# Editing a nanobody against an archaeal RNA-binding protein

The target is an RNA-binding protein from Nitrososphaerota, or possibly one domain of it.

Target sequence: MARSLVVVGRKDAMRYVTACITLFNRGEHEIVLRARGRNIENCIRTIMLLKNGFYSNLKIKEINLASDELRRDDGKIRYVGVLEAVITL

Starting nanobody (VHH): EVQLLESGGGEVQPGGSLRLSCAASGFTDDSNFSHWYRQAPGKQREWVSTIDDEDRTFYAESVKGRFTISRDNAKNTLYLQMSSLRAEDTAVYYCARYYMTRGFTMVWGQGTLVTVKP

Modelled complex:
């Protein structure tokens, strides 16, 4: 069974929290949260809301850090940070 | 100033029903993620139910099928309809509302006691 992925964007963190609650209530064991750049803070906020407000037994199983290469219009390469967190109950 | 005030708690026999209310005042944001929590004596506060700003509802597994969260936006009031009550539902019930700011900002009510007699 593949892990479910939630891509955390610019919306209110509670949107991603309720997406995770939906997945957990369906019986998912592990959820991958992925965010790039400015959205990394929102990803951390989502995880903290889940742990502090909903599931005190939530565990962060993995934290993976990466960068993506983005090719700019001027031909230069820009790097953007990526966070991937695996959370479980 | 923002405030939440719970009411409707009381004593009930197993299998009984209660409806809790939570009056909200002073909230000025456009987001209304509202929640019920409960805390039994000597235990940690636990999440019970959530209603989001699109009226989608979510329940802890222990109460799914027995409790219904709802709200009346005209009255600024959140409800928890509890049915098929069990002894383990005995707790102080708190309403909480996420108030949009940077960081973690839950506003809590004072609580209302629900006692399910054995």
């Amino acid at each position: 069974m593949a892990r479910s992925l939630v891509v955390v964007g610019r919306k209110d963190a509670m949107r991603y929290v309720t997406a995770c609650i939906t997945l957990f209530n369906r019986g998912e064991h592990e959820i991958v949260l992925r965010a790039r750049g400015r959205n990394i803070e929102n990803c951390i906020r989502t995880i903290m809301l889940l742990k502090n407000g909903f599931y005190s037994n939530l565990k962060i199983k993995e934290i993976n850090l990466a960068s993506d290469e983005l090719r700019r219009d001027d031909g230069k390469i820009r790097y953007v940070g990526v966070l991937e967190a695996v959370i479980t109950l | 100033e923002v405030q939440l005030l719970e009411s409707g708690g009381g004593e009930v026999q197993p299998g009984g029903s209660l409806r809790l209310s939570c009056a909200a005042s002073g909230f000025t944001d456009d987001s209304n993620f509202s929640h019920w929590y409960r805390q039994a004596p000597g235990k940690q506060r636990e999440w019970v139910s959530t209603i989001d700003d699109e009226d989608r509802t979510f329940y802890a597994e222990s109460v799914k099928g027995r409790f219904t969260i709802s709200r009346d936006n005209a009255k600024n009031t959140l409800y928890l309809q509890m049915s098929s009550l069990r002894a383990e539902d005995t707790a102080v019930y708190y309403c909480a509302r996420y108030y949009m700011t940077r960081g973690f900002t839950m506003v809590w009510g004072q609580g209302t006691l629900v006692t399910v007699k054995p």

The site spans two helical stretches of the target, one carrying M14, T18, I21 and N25 and the other M48, L49, N52 and G53, along with loop residues D12, F54, Y55 and S56. Every structure and binding outcome here is computed, and none has been measured in the lab. Numbering runs sequentially along each chain rather than by an antibody scheme, and residues are the binder's unless marked as the target's.

Initially, F33 and Y98 rest on target M14, while H35, Y37, W47 and F58 cover target T18, I21, G53 and F54. F104 meets target L49, and D53 and E54 form salt bridges with target R15. Each mutant is made from and compared with the best design so far, called the reference.

## The CDRs across the hydrophobic patch

The first mutant is S31N+H35L+F58Y. In CDR1, S31 grazes target D12 and H35 lies against target F54, while F58 in CDR2 covers target T18 and I21. It scores far above the start and becomes the reference, so all three edits carry forward.

The nanobody shifts, placing L35 on target G53 and Y58 against target M14, I21 and F54, with N31 making no lasting contact. Y37 loses its packing on target G53, and E54 its salt bridge. Leucine may suit this greasy patch better than polar histidine, but the edits cannot be credited separately.

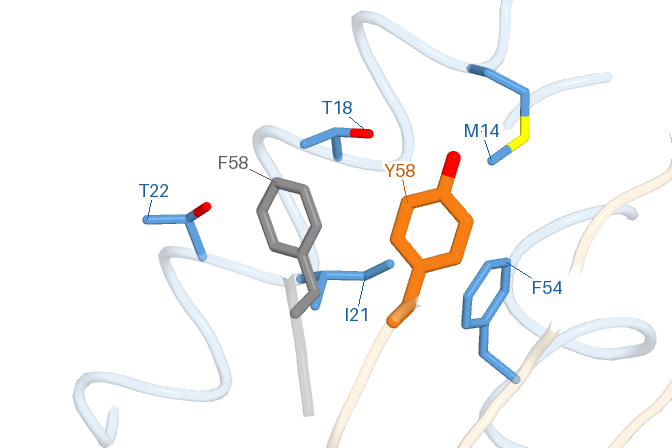
F58Y, with the old side chain in gray, the new one in orange, and target M14, T18, I21, T22 and F54 in blue. Each close-up shows one of several predicted models, with close polar atoms joined by dashes; some don't hold up in repeat predictions, and the text doesn't count them.

L35H+M100R restores histidine where leucine touches target G53 and replaces the CDR3 methionine lying on target L49. Predicted binding is much weaker, and no reliable arrangement of the complex emerges. Both edits put polar groups at nonpolar contacts, so either could be responsible.

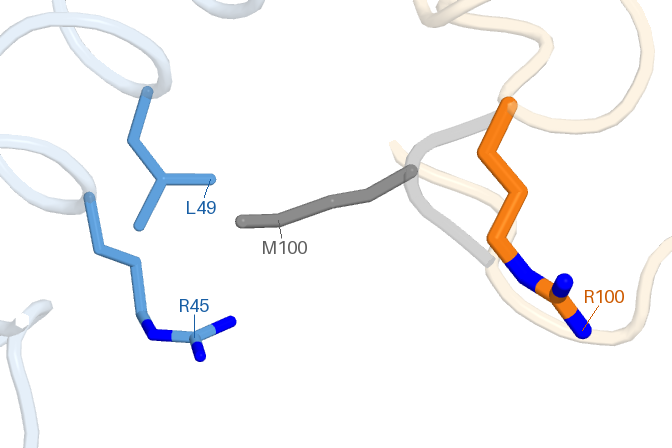
M100R laid onto the reference pose, near target R45 and L49.

In F33I+Y99D+M100P, the outgoing F33 touches target M14, L49 and F54, Y99 has no regular partner, and M100 touches target L49. The mutant scores far below the reference and cannot be placed with confidence. Losing a ring that bridges both helices is a plausible cause, though the added charge or proline could also matter.

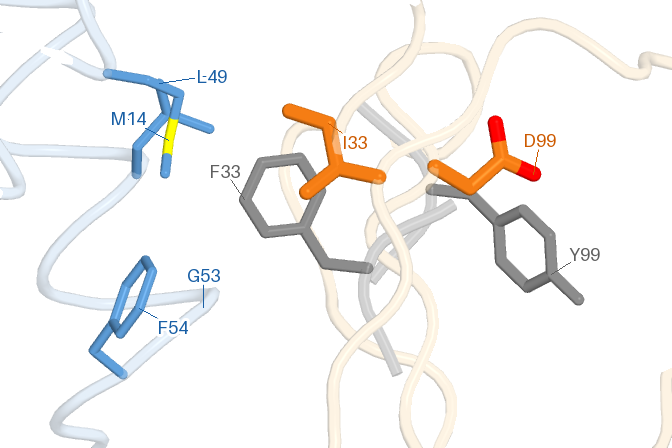
F33I and Y99D, with target M14, L49, G53 and F54.

F33W+L35H+M106K enlarges that bridging ring, changes the leucine on target G53, and puts lysine where M106 in CDR3 meets target N52. The combination is predicted to be very harmful, leaving the pose uncertain. Crowding by tryptophan or the polarity of histidine might explain it, but no edit is isolated.

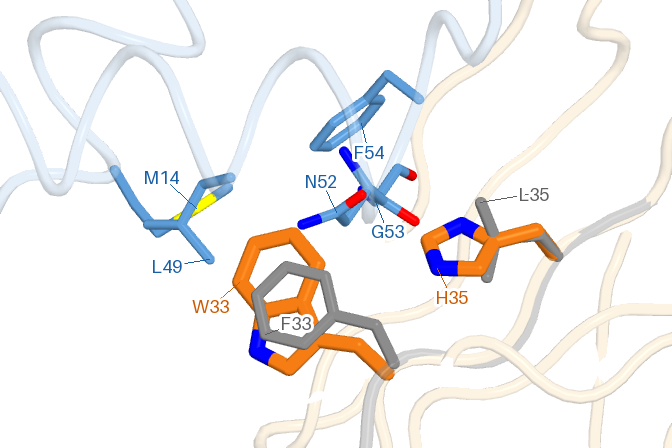
F33W and L35H overlaid on the reference pose, with target M14, L49, N52, G53 and F54.

Within CDR2, D52N+Y58E alters an aspartate that just brushes target M14 and the tyrosine covering target M14, I21 and F54. Predicted binding is far weaker, with no dependable pose. A likely reason is that glutamate brings a charge, costly to bury, to a surface previously covered by an aromatic ring.

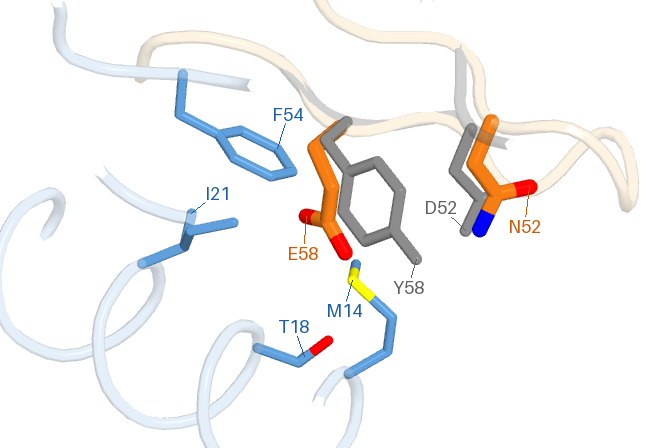
Y58E and D52N laid onto the reference pose, beside target M14, T18, I21 and F54.

## Around target L49, N52 and G53

Y98L changes only the CDR3 tyrosine that leans on target N52. It scores far below the reference, and the model finds no convincing placement. Leucine retains hydrophobic bulk, so in this background the ring, the hydroxyl or both seem to matter.

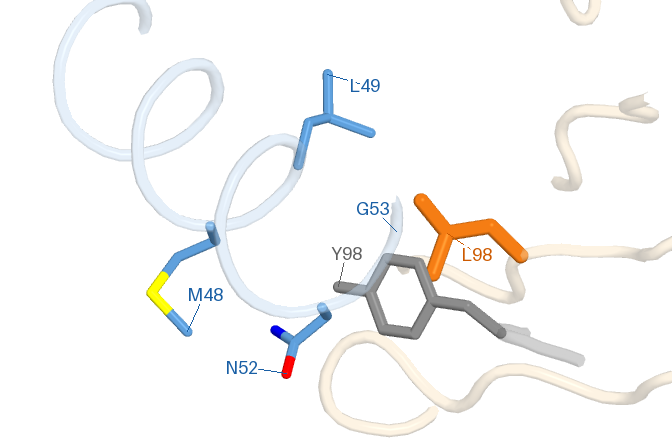
Y98L, with target M48, L49, N52 and G53.

Y98F keeps the ring at target N52 and removes just the hydroxyl. This too is predicted to be very harmful, and the pose is unresolved. That points to a role for the hydroxyl, although the reference shows no hydrogen bond from it to the target, so the contacts do not explain the loss.

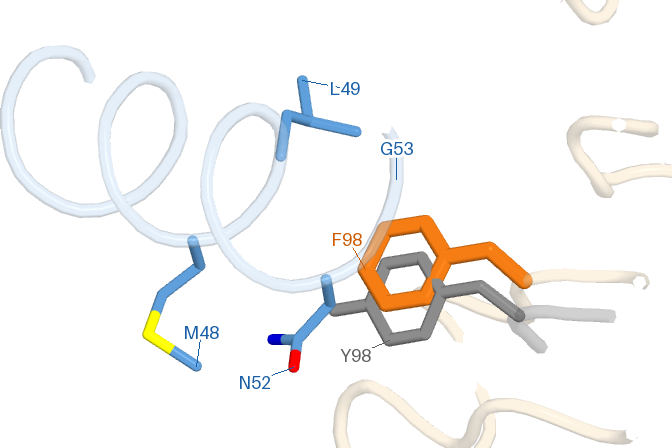
Y98F beside target N52, with M48, L49 and G53 also drawn.

F33Y adds a hydroxyl to the CDR1 ring that touches target M14, L49 and F54. The mutant scores about level with the reference, which keeps F33. Y33 retains target M14 and L49 but exchanges target F54 for packing and a hydrogen bond with target D12. Elsewhere, Y37 gains packing on target G53, and Y98 on target L49. The new hydrogen bond may simply repay the cost of taking its partners out of water.

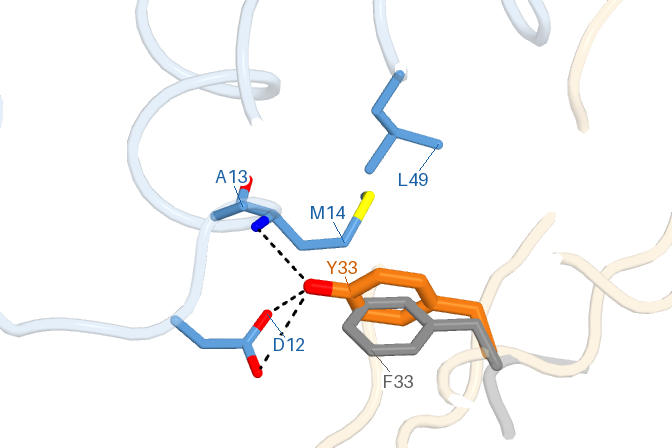
F33Y with target D12, A13, M14 and L49, the old binder laid onto the new pose.

T50H+Y59Q+Y98S reaches across CDR2 and CDR3. T50 hydrogen-bonds to the backbone of target G53 and touches target F54, the Y59 backbone bonds to target N25, and Y98 rests on target N52. Predicted binding is much weaker, without a trustworthy pose. Histidine may not fit where threonine makes its bond, and serine discards the ring at 98.

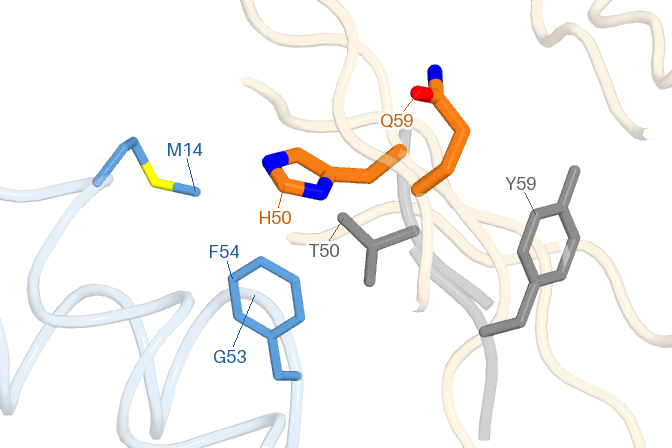
T50H and Y59Q, with target M14, G53 and F54.

F33M+Y58I+Y98L replaces three aromatics with other hydrophobic residues. F33 and Y58 share target M14 and F54, reaching target L49 and I21 respectively, while Y98 meets target N52. The result scores far below the reference and has no settled placement. Hydrophobicity alone appears insufficient, though Y98L could account for the loss by itself.

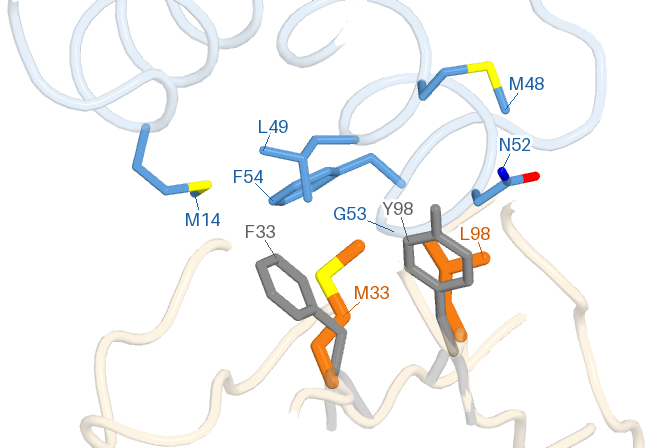
F33M and Y98L overlaid on the reference pose, near target M14, L49, N52 and F54.

With F33I+L35S+D52M, the edits fall on the ring between the helices, the leucine on target G53, and the aspartate skimming target M14. Together they are predicted to be very harmful, and no clear pose remains. Shrinking both CDR1 side chains probably leaves a gap that methionine at 52 cannot fill.

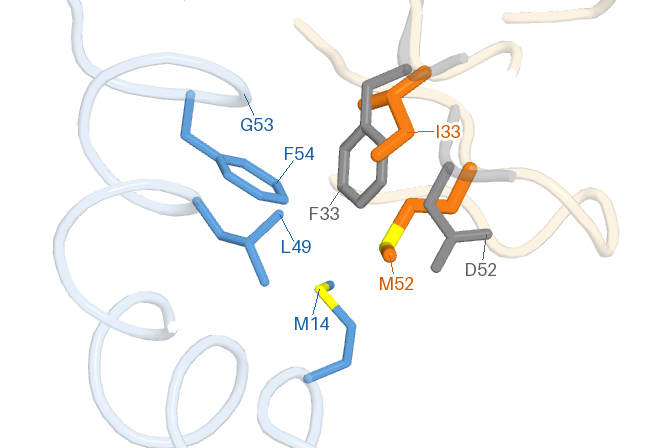
F33I and D52M laid onto the reference pose, with target M14, L49, G53 and F54.

Y98Q offers target N52 an amide in place of the tyrosine ring. Predicted binding is far weaker, and the complex is poorly defined. Amides can hydrogen-bond to each other, but that ability apparently does not substitute for tyrosine here.

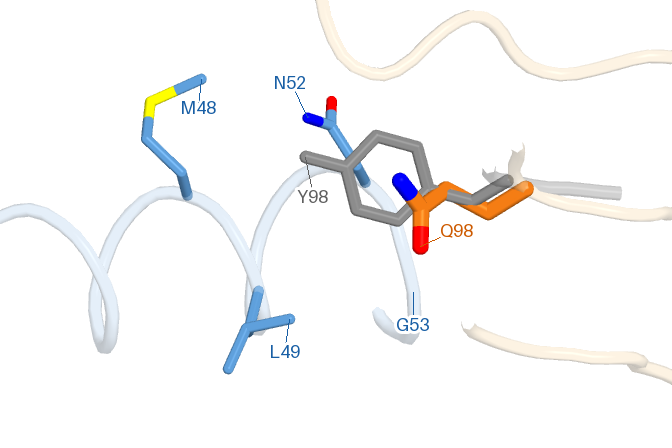
Y98Q near target M48, L49, N52 and G53.

Y98W puts a larger aromatic at the same contact with target N52. It scores far below the reference, again without a reliable pose. Since leucine, phenylalanine, glutamine and tryptophan all lose, this reference seems to depend on tyrosine's particular combination of shape and polarity.

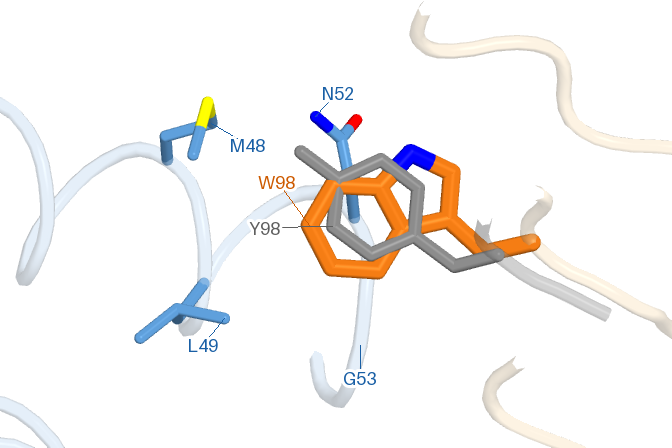
Y98W alongside target M48, L49, N52 and G53.

## CDR3 and the CDR2 edge

M100P replaces the flexible methionine on target L49 with proline. Predicted binding is stronger, and this mutant becomes the reference. P100 touches target D12, and Y37 regains its packing on target G53. Y98 now lies against target D12 and M14, hydrogen-bonding to the aspartate.

Proline restricts the backbone and may hold CDR3 in a useful shape. Its benefit here suggests that the loss with F33I+Y99D+M100P involved one or both of the other edits.

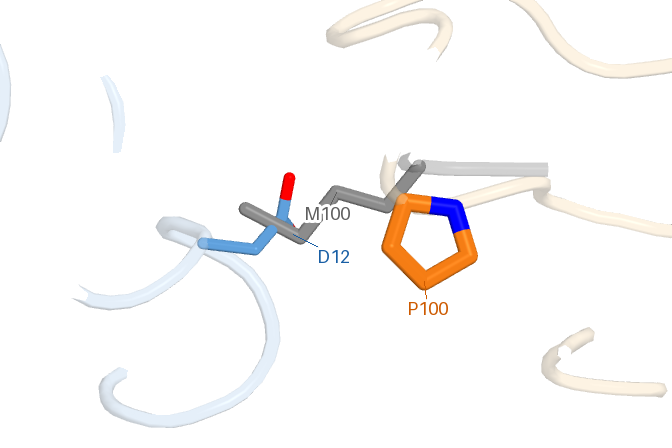
M100P and target D12, with the old binder laid onto the new pose.

S34M+R56S+Y98L changes a CDR1 serine with no persistent target contact, a CDR2 arginine close to the like charge of target R15, and the tyrosine now on target D12 and M14. The mutant scores far below the reference, and its placement is uncertain. Any relief of charge repulsion is presumably outweighed by losing the tyrosine's contacts or adding bulk at 34.

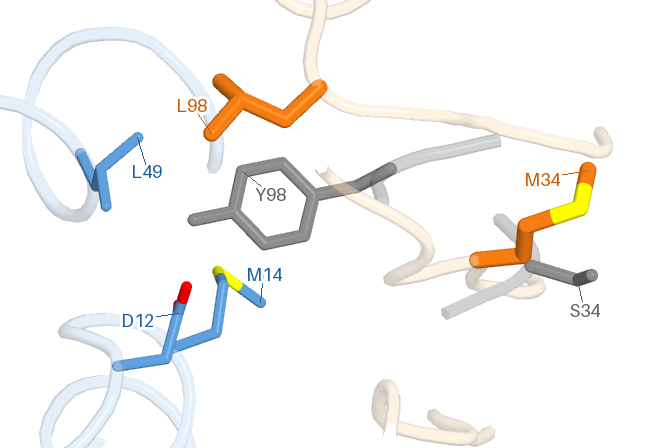
Y98L and S34M, with target D12, M14 and L49.

D52I puts a branched hydrophobic residue in place of an aspartate that has no steady partner on the target in this reference. The edit is predicted to be very harmful. The binder moves, bringing I52 onto target M14 and F33 onto target L49, G53 and F54. Meanwhile L35 leaves target F54, and framework Y37 loses both its packing and its hydrogen bond at target G53. The added hydrophobic contact seemingly fails to make up for those anchors.

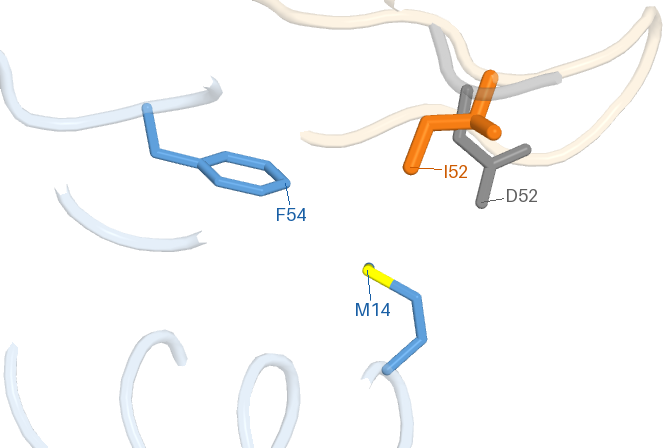
D52I near target M14 and F54, with the old binder superimposed on the new pose.

Y98L+M106K replaces the tyrosine that bonds to target D12 and touches target M14, along with a methionine that only grazes target M14. It scores above the reference and takes its place.

The pose shifts, with L98 against target N52 and K106 hydrogen-bonding to that residue's backbone. F33 picks up target L49, L35 moves from target F54 to G53, and Y37 leaves target G53 to bond with the backbone of target F54. Unlike in D52I, Y37 therefore keeps a backbone partner. Both edits appear in earlier losing mutants, so lysine may support a pose that suits leucine, perhaps with help from P100. Neither is tested alone in this background.

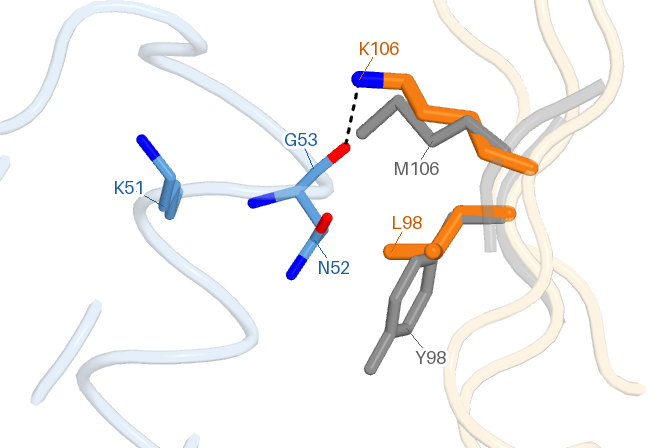
Y98L and M106K with target K51, N52 and G53, the old binder laid onto the new pose.

F104Y adds a hydroxyl to the CDR3 ring covering target M48 and L49. It is predicted to be harmless but brings no clear gain, so F104 stays. Tyrosine touches the same residues, suggesting that the ring does the work.

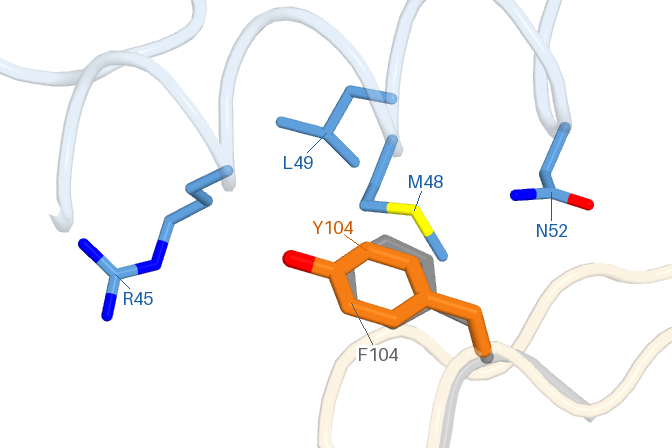
F104Y, with target R45, M48, L49 and N52.

## The whole interface

The best design carries S31N+H35L+F58Y+Y98L+M100P+M106K. It scores far above the start, and its interface is predicted with confidence.

Final sequence: EVQLLESGGGEVQPGGSLRLSCAASGFTDDNNFSLWYRQAPGKQREWVSTIDDEDRTYYAESVKGRFTISRDNAKNTLYLQMSSLRAEDTAVYYCARLYPTRGFTKVWGQGTLVTVKP

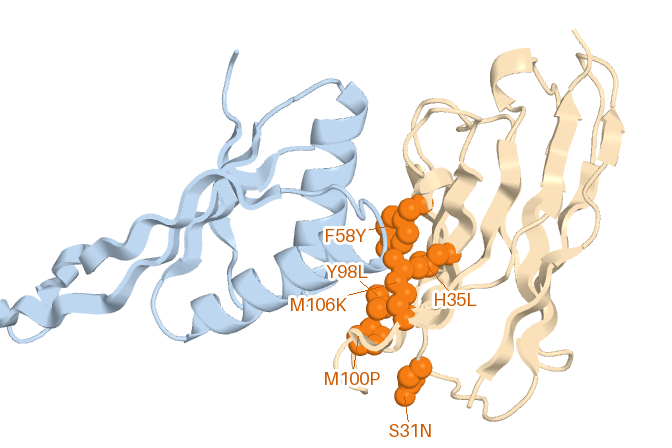
The final complex, with the target in pale blue, the binder in pale orange, and side chains that differ from the start as orange spheres.

The predictions favor aromatic cover over the target's hydrophobic surface: F33 on target M14 and L49, Y58 on target M14, T18, I21 and F54, and F104 on target M48 and L49. Phenylalanine and tyrosine do about equally well at 33 and 104. L35 supplies a nonpolar contact with target G53, and the unedited W47 covers target F54 and Y55. Proline is favored over methionine at 100, where it ends up on target L49.

Around that packing, the modelled interface uses hydrogen bonds to the target's backbone, from K106 to target N52, T50 to target G53, and Y37 to target F54. R56 adds a salt bridge with target D12. Position 98 depends on its surroundings: tyrosine beats every replacement tried while M106 is present, and leucine is favored only alongside P100 and K106.

The predictions argue against isoleucine at 52, and against combinations that remove the rings at 33 or 58 or make 35 polar. They favor a binder that covers the hydrophobic patch while keeping its hydrogen bonds to the target's backbone from N52 to F54.